The target is a GIY-YIG domain-containing protein from Pseudomonadota.

Target sequence: MPADRTWWLYLIECRGGGIYTGIALDVEKRYQQHVTGKGARYTRMNPPVRLLARRAYPDHRSAAQAERQIKQLAPLEKRQLAIALHNHG

Starting nanobody, numbered sequentially along the chain: EVQLVESGGGLVQPGGSLTLSCAASGSSVSDYFMAWYRQAPGKKRELVAGIFPAGDTFYMDSVKGRFTISRDNAKNSVYLQMNSLRAEDTAVYYCAAITSDPSKRGSYWGQGTLVTVSS

Structure prediction before any mutation:
Amino acid sequence: MPADRTWWLYLIECRGGGIYTGIALDVEKRYQQHVTGKGARYTRMNPPVRLLARRAYPDHRSAAQAERQIKQLAPLEKRQLAIALHNHG
Amino acid sequence: EVQLVESGGGLVQPGGSLTLSCAASGSSVSDYFMAWYRQAPGKKRELVAGIFPAGDTFYMDSVKGRFTISRDNAKNSVYLQMNSLRAEDTAVYYCAAITSDPSKRGSYWGQGTLVTVSS
């Protein structure tokens, strides 16, 4: 049985005020991919302003669940969550 | 596909406490991001607190340290313990369930329970 790796949920504040949600094993590396235009279409169209928050999860499944749920929030709710996580950690 | 029923609202004095309950049927609460929202008269509904399937929680700054969200999988219920209540906490409180299933969309809502904080 392979050992579970810590997965991170991360939230990026983008130009225009939107929040990009993703998951990664190495958030700093993934964030730099977004900054350099090698990340996602959304962050190429709306460049990163800052990495607002990250949250550790015990495995990929739990991080992916959280990612899908956060993506369903209304834009204002997603921003409120990102700020709350930023202040908390 | 999940039905949510809130209870526990009522009239309480400032500084008092209440426990809100959200009973779910049709699906397990452990499969959802479960959240409490509230709507004060004349205001937009706002997110208050949430608990993810993995069990981690978050709180808006206005309630952090006073409110605690919890989940009881055996009773298929989610709770909001509200302490040190203030007049500005007066609102209808709603329980919501947000699926992580990529084949499904949207969220499920209860009917709300009224909390009034008044002298």
């Amino acid at each position: 049985m392979p050992a579970d790796r810590t997965w991170w949920l991360y939230l990026i504040e983008c130009r225009g005020g939107g929040i990009y949600t993703g998951i990664a094993l190495d958030v700093e590396k993934r964030y730099q991919q977004h900054v350099t235009g090698k990340g996602a279409r959304y962050t190429r169209m709306n460049p990163p302003v800052r990495l607002l928050a990250r949250r550790a999860y015990p495995d990929h499944r739990s991080a992916a669940q959280a990612e899908r749920q956060i993506k369903q929030l209304a834009p204002l709710e997603k921003r409120q969550l990102a700020i709350a996580l930023h202040n908390h950690g | 596909e999940v039905q949510l029923v809130e209870s526990g609202g009522g009239l309480v004095q400032p500084g008092g406490s209440l426990t809100l309950s959200c009973a779910a049927s049709g699906s397990s609460v452990s499969d959802y991001f479960m959240a409490w929202y509230r709507q004060a008269p004349g205001k937009k509904r706002e997110l208050v607190a949430g608990i993810f399937p993995a069990g981690d929680t978050f709180y808006m700054d206005s309630v952090k340290g006073r409110f605690t969200i919890s989940r009881d999988n055996a009773k298929n219920s989610v709770y909001l313990q509200m302490n040190s209540l203030r007049a500005e906490d007066t609102a209808v409180y709603y329980c919501a369930a947000i699926t992580s299933d990529p084949s499904k969309r949207g969220s499920y809502w209860g009917q709300g329970t009224l909390v009034t904080v008044s002298s």

All structures and outcomes here come from computation, not from experiment.

## Round 1

The template, meaning the best design so far, is initially the starting nanobody. Its Pro53 in CDR2 rests against target Gln69, and its Pro102 in CDR3 against target Arg68. Would p.Pro53Gln with p.Pro102Tyr hurt the binder's predicted grip?

Prediction: Yes, it would weaken binding. The variant cannot be placed reliably on the target. Losing proline's rigidity may unsettle either loop, but the two effects cannot be separated.

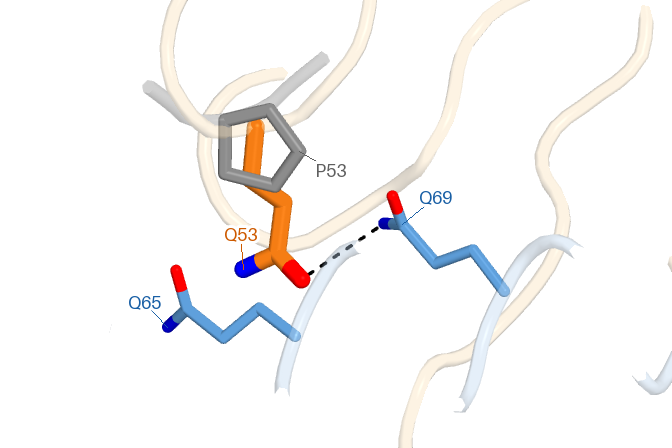
The p.Pro53Gln site, with the old side chain gray, the new one orange, and target Gln65 and Gln69 blue. Only one of the repeated predictions is pictured each time, with dashes for its possible hydrogen bonds; the discussion ignores those that don't recur across predictions.

## Round 2

Binder Phe52 in CDR2 lies against target Ala66 and Ile70. Binder Ser100 in CDR3 touches target Gln65 and Gln69 and has a backbone hydrogen bond to Arg68. Relative to the template, would p.Phe52Asp with p.Ser100Trp be expected to raise or lower binding?

Prediction: Lower it sharply, most likely. No dependable binding arrangement emerges. Aspartate may put a charge against a nonpolar patch, and tryptophan may crowd serine's site.

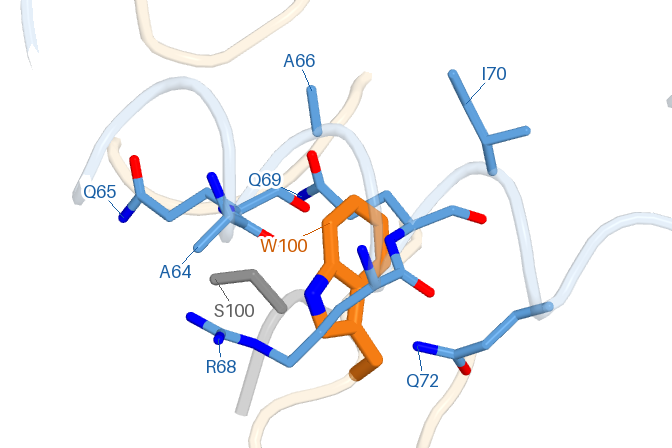
Replacement p.Ser100Trp, overlaid on the template's pose near target Gln65, Arg68 and Gln69.

## Round 3

In CDR3, binder Thr99 has a backbone hydrogen bond to target Gln72. Would you expect p.Thr99Tyr to loosen the binder's hold?

Prediction: Yes, the modelled hold loosens, and the binder's placement becomes uncertain. A backbone bond needs no particular side chain, but a large ring could disturb the loop shape that positions it.

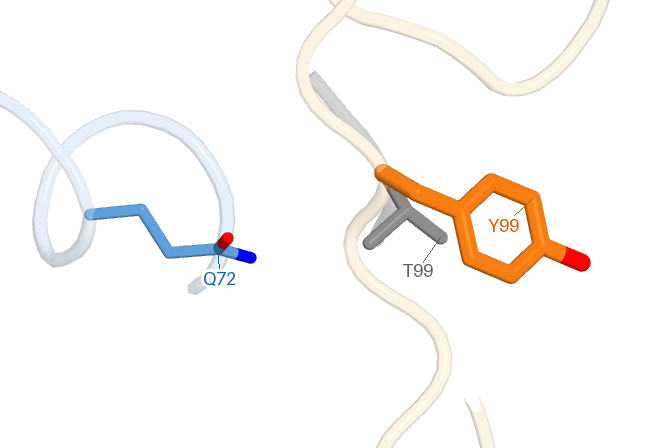
Replacement p.Thr99Tyr beside target Gln72.

## Round 4

Binder Phe33 in CDR1 leans on target Gln69. Would p.Phe33Asp hurt the predicted grip?

Prediction: Yes, it would weaken binding greatly. New contacts cannot be assigned with confidence. A short, charged side chain probably covers the target helix poorly and is costly to withdraw from water.

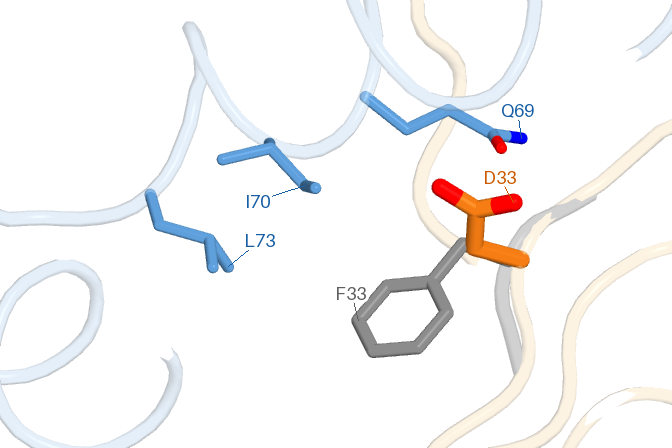
Replacement p.Phe33Asp, overlaid on the template's pose near target Gln69, Ile70 and Leu73.

## Round 5

Binder Ile98 in CDR3 touches target Gln69 and Gln72, with a backbone hydrogen bond to the former, while binder Thr99 bonds to the latter. Would p.Ile98Met with p.Thr99Ser be expected to raise or lower binding?

Prediction: Lower it, most likely, with no clear docking position. Both replacements remove branching near the backbone, which might make the loop more flexible, though neither can be blamed individually.

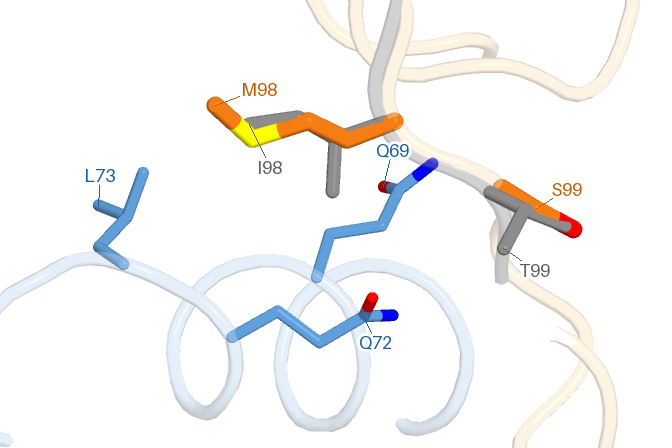
Replacements p.Ile98Met and p.Thr99Ser, overlaid on the template's pose near target Gln69, Gln72 and Leu73.

## Round 6

Binder Phe52 covers target Ala66 and Ile70. Would you expect p.Phe52Gly, which removes its side chain, to loosen the hold?

Prediction: Yes, the computed hold loosens greatly, and no trustworthy complex results. Glycine presumably leaves the nonpolar patch uncovered and may also make CDR2 more mobile.

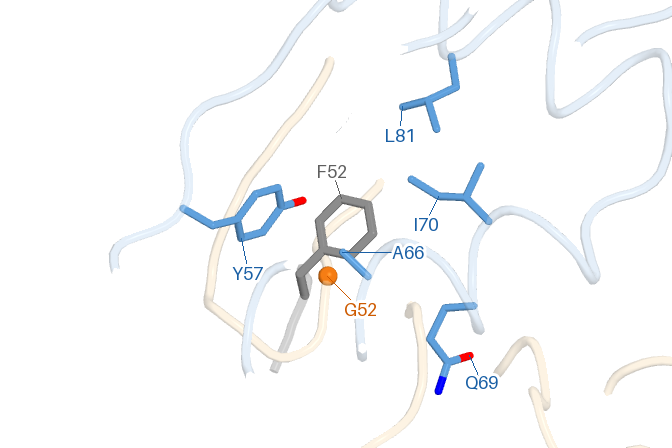
Replacement p.Phe52Gly with target Ala66, Ile70 and Leu81.

## Round 7

The template still has Phe52 against target Ala66 and Ile70, and its Thr99 has a backbone bond to target Gln72. Would p.Phe52Leu with p.Thr99Ser hurt the predicted grip?

Prediction: No, it would improve it, and both replacements enter the template. Leu52 keeps the contact with target Ile70, and Ser99 keeps the backbone bond. The binder shifts, bringing its Phe33, Asp56 and Phe58 against target Leu73, Leu85 and Gln80, respectively. Its framework Tyr37 loses both packing and a hydrogen bond with target Glu77, and its Ala54 eases away from target Tyr57. A smaller hydrophobic residue at 52 may allow better seating, although this round does not isolate it.

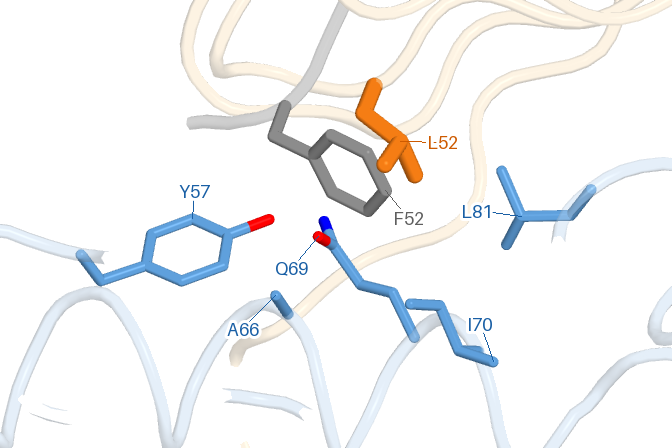
Replacement p.Phe52Leu with target Ala66, Ile70 and Leu81.

## Round 8

Binder Phe58 in CDR2 now meets target Gln80 and Leu81, while binder Ser100 still contacts target Gln65, Arg68 and Gln69. Relative to the template, would p.Phe58Asp with p.Ser100Tyr be expected to raise or lower binding?

Prediction: Lower it substantially, most likely. The bound geometry is unresolved. A carboxylate beside target Leu81 is one plausible cause, and added bulk in CDR3 is another.

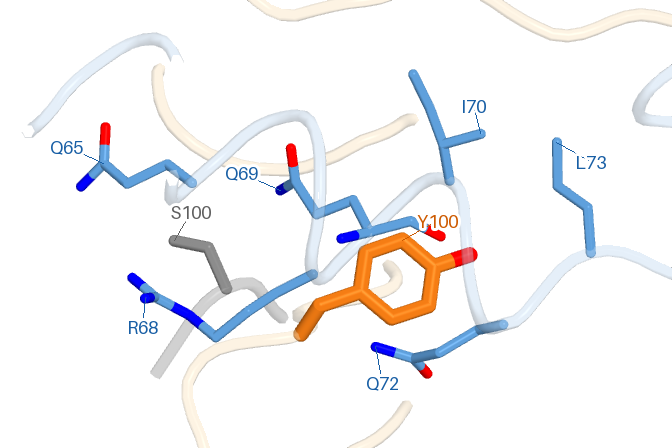
Replacement p.Ser100Tyr, overlaid on the template's pose near target Gln65, Arg68 and Gln69.

## Round 9

In CDR2, binder Asp56 forms a salt bridge with target Arg55 and touches Leu85. Binder Phe58 rests on target Gln80 and Leu81. Would you expect p.Asp56Trp with p.Phe58Val to loosen the hold?

Prediction: Yes, the modelled hold loosens considerably, leaving no reliable contacts to inspect. Tryptophan cannot form the salt bridge and valine offers less surface, so either could contribute.

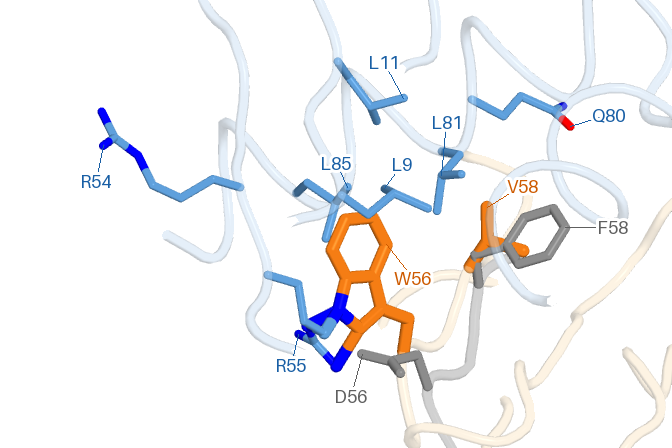
Replacements p.Asp56Trp and p.Phe58Val with target Arg55, Gln80, Leu81 and Leu85.

## Round 10

Binder Phe58 touches target Gln80 and Leu81, and binder Ile98 touches target Gln72 while making a backbone bond to Gln69. Would p.Phe58Trp with p.Ile98Tyr hurt the predicted grip?

Prediction: Yes, it would weaken binding severely. The variant finds no convincing fit. Both side chains grow, and one or both may exceed the room available against the target's helices.

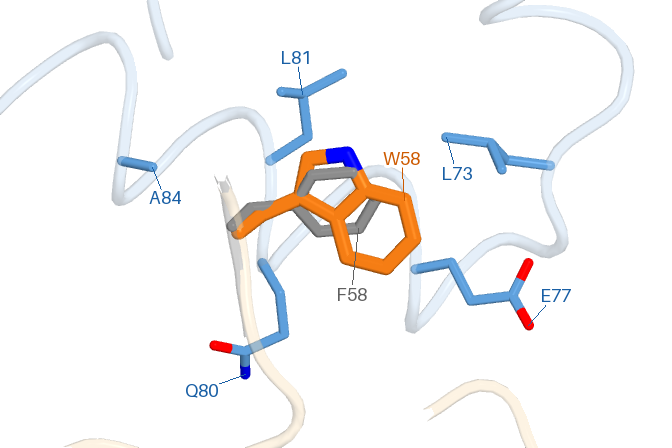
Replacement p.Phe58Trp, overlaid on the template's pose near target Leu73, Gln80 and Leu81.

## Round 11

Binder Leu52 sits against target Ile70. Would p.Leu52Phe, restoring the original ring while retaining the binder's Ser99, be expected to raise or lower binding?

Prediction: Lower it, most likely. Phe52 again covers target Ala66 and Ile70, binder Tyr37 regains target Glu77, and binder Pro53 meets target Gln65. However, the contacts gained in round 7 with target Leu73, Gln80 and Leu85 disappear. This isolates a benefit of leucine, probably arising from how it seats the whole binder.

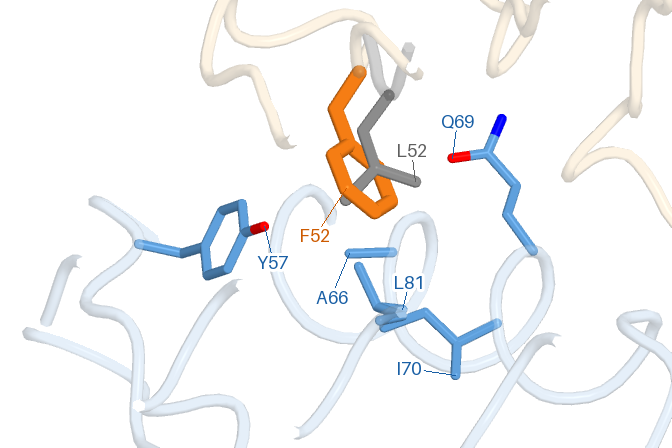
Replacement p.Leu52Phe with target Ala66, Ile70 and Leu81.

## Round 12

Binder Ser100 lies against target Gln65 and Gln69, with a backbone hydrogen bond to Arg68. Would you expect p.Ser100Asp to loosen the hold?

Prediction: No, the computed hold tightens, and Asp100 joins the template. It retains serine's contacts and adds a salt bridge to target Arg68, while binder Asp31 in CDR1 gains a backbone hydrogen bond to target Gln65. The likely advantage is a compact negative side chain beside a positive charge already within reach.

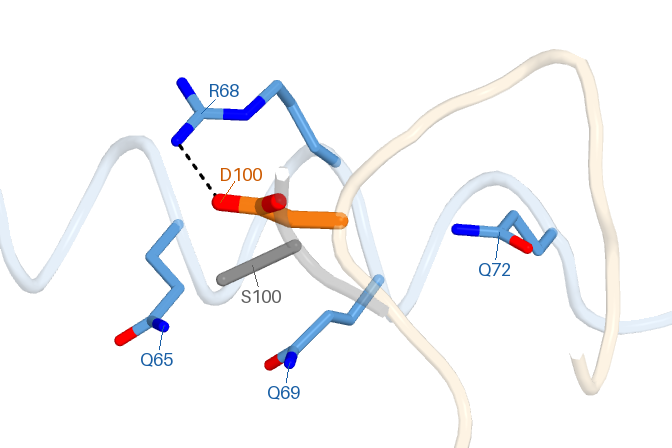
Replacement p.Ser100Asp with target Gln65, Arg68 and Gln69.

## Round 13

Binder Phe58 presses against target Gln80 and Leu81. Would p.Phe58Val alone hurt the predicted grip?

Prediction: Yes, it would weaken binding. Val58 reaches the same two residues, and binder Pro53 picks up target Gln65. Valine probably fills the space less completely than the ring, even though its partners are unchanged.

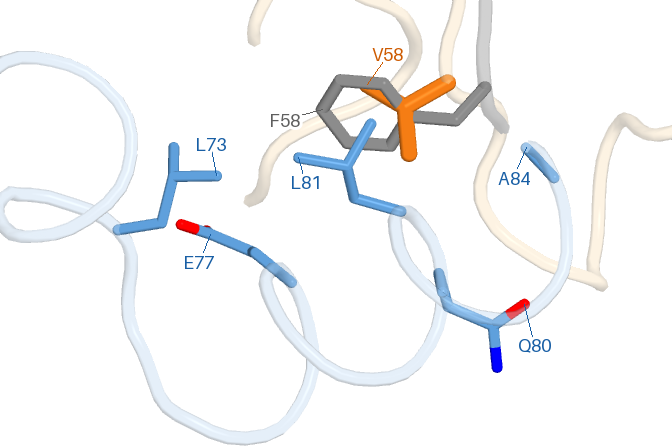
Replacement p.Phe58Val with target Leu73, Gln80 and Leu81.

## Round 14

In the current template, Pro102 makes no consistent contact with the target. Would p.Pro102Tyr be expected to raise or lower binding?

Prediction: Neither; it would likely leave binding about the same, so proline stays. Tyr102 lies against target Arg68, Lys71 and Gln72. Contact with these flexible, polar side chains may return too little to outweigh the cost of ordering them.

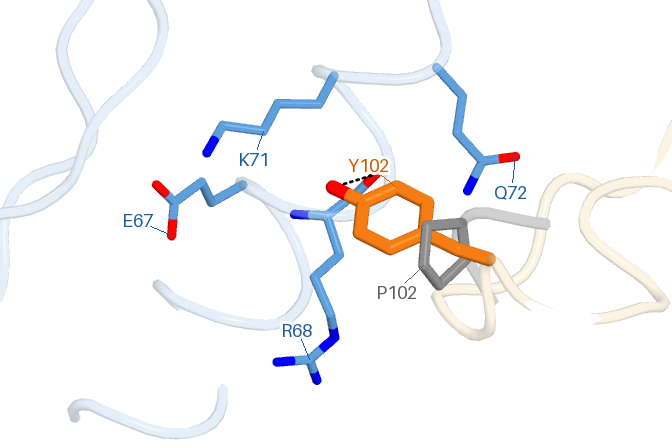
Replacement p.Pro102Tyr with target Arg68, Lys71 and Gln72.

## Round 15

Binder Leu52 now touches target Ile70 and Leu81, and binder Phe58 touches target Gln80 and Leu81. Would you expect p.Leu52Phe with p.Phe58Glu to loosen the hold?

Prediction: Yes, the modelled hold loosens greatly, and the binder's orientation is uncertain. Phe52 is already unfavorable in round 11, and the larger loss here suggests a further penalty for putting charge near target Leu81.

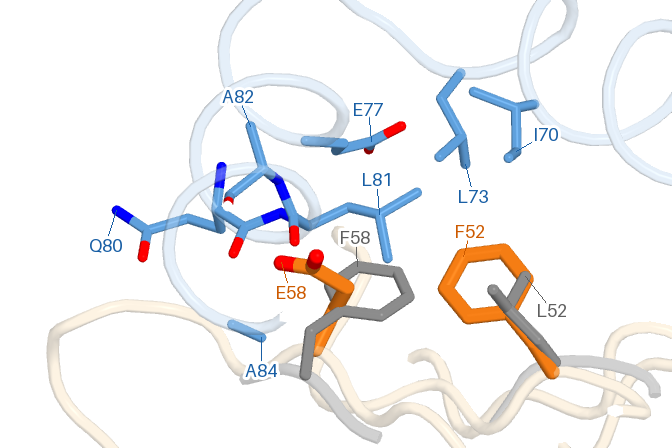
Replacements p.Leu52Phe and p.Phe58Glu, overlaid on the template's pose near target Ile70, Gln80 and Leu81.

## Round 16

Binder Phe33 rests on target Gln69 and Leu73, while binder Thr57 in CDR2 only grazes target Ala84. Would p.Phe33Leu with p.Thr57Ile hurt the predicted grip?

Prediction: No, it would improve it greatly, and both replacements pass into the template. Leu33 keeps the same partners and Ile57 still just brushes target Ala84, so the contacts do not explain the gain. Leucine might fit more comfortably, or isoleucine might steady CDR2, but neither can be credited alone.

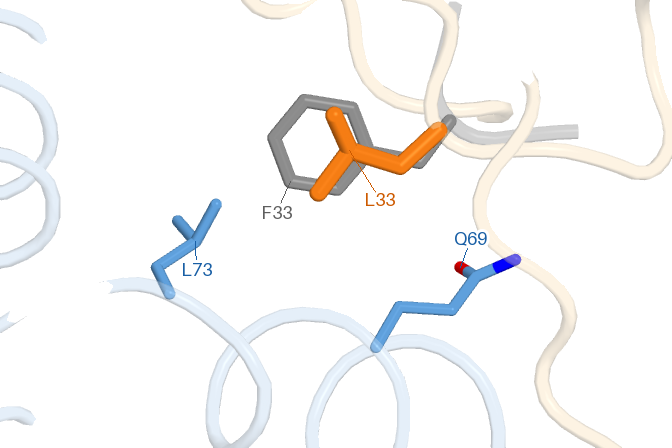
Replacement p.Phe33Leu with target Gln69 and Leu73.

## Round 17

Binder Phe58 now nestles among target Leu73, Gln80 and Leu81, and binder Ser99 keeps its backbone bond to target Gln72. Relative to the template, would p.Phe58Arg with p.Ser99His be expected to raise or lower binding?

Prediction: Lower it steeply, most likely. No well-defined complex emerges. Arginine's charge may suit the two target leucines poorly, and histidine's ring may disturb CDR3.

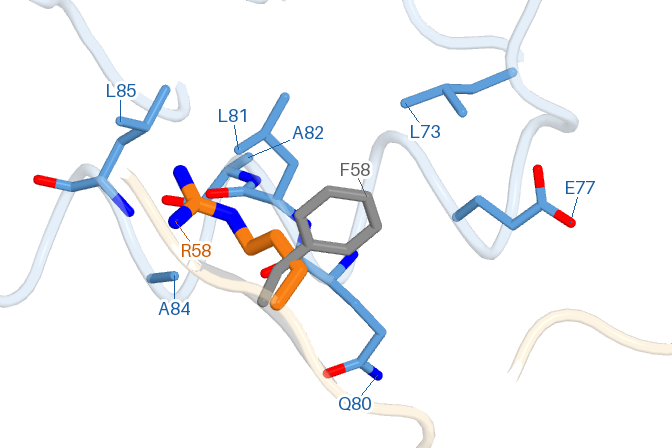
Replacement p.Phe58Arg, overlaid on the template's pose near target Leu73, Gln80 and Leu81.

## Round 18

Binder Ala54 in CDR2 makes only glancing contact with target Arg55 and Tyr57. Would you expect p.Ala54Ser to loosen the hold?

Prediction: No, the computed hold is essentially unchanged, and the template keeps alanine. Ser54 skims the same residues, suggesting that its hydroxyl finds no useful partner.

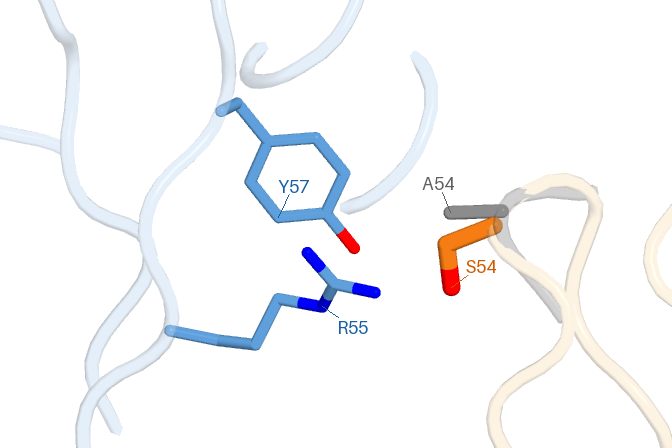
Replacement p.Ala54Ser with target Arg55 and Tyr57.

## What the predictions favor

The best design carries p.Phe33Leu, p.Phe52Leu, p.Thr57Ile, p.Thr99Ser and p.Ser100Asp. It is predicted to bind far better than the starting nanobody, with a confidently modelled interface.

Final sequence: EVQLVESGGGLVQPGGSLTLSCAASGSSVSDYLMAWYRQAPGKKRELVAGILPAGDIFYMDSVKGRFTISRDNAKNSVYLQMNSLRAEDTAVYYCAAISDDPSKRGSYWGQGTLVTVSS

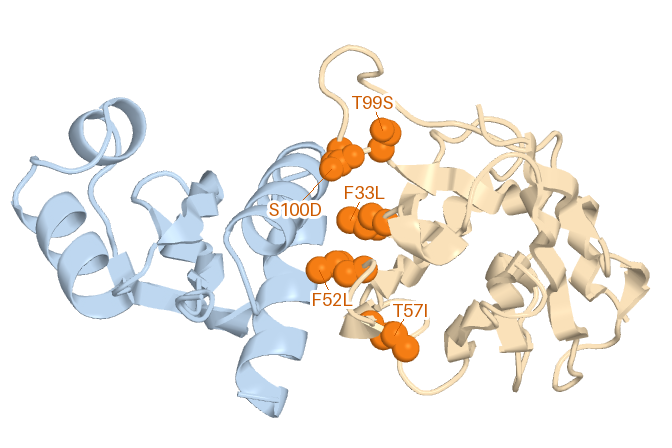
The final complex, with the target pale blue, the binder pale orange and the side chains that differ from the start as orange spheres.

The predictions favor well-fitted hydrophobic side chains at binder positions 33, 52 and 58, covering target Ile70, Leu73 and Leu81. Leucine beats phenylalanine at 52, whereas phenylalanine beats valine at 58. The binder's Leu33 and Ile57 are supported only as a pair.

Around this patch, binder Asp56 and Asp100 pair with target Arg55 and Arg68, respectively. Binder residues 98 to 100 make backbone hydrogen bonds to target Gln69, Gln72 and Arg68. From the framework, Leu47 and Met60 lie against target Glu77, while the binder's Asp61 and Lys64 hydrogen-bond to target Gln80.

The predictions disfavor aspartate at binder position 33, glycine at 52 and tyrosine at 99. Paired replacements also argue, less directly, against charge at 52 or 58, tryptophan at 56 or 58, and large rings at 98 or 100. Overall, they favor a snug nonpolar center, a compact CDR3 and acidic side chains facing the target's arginines.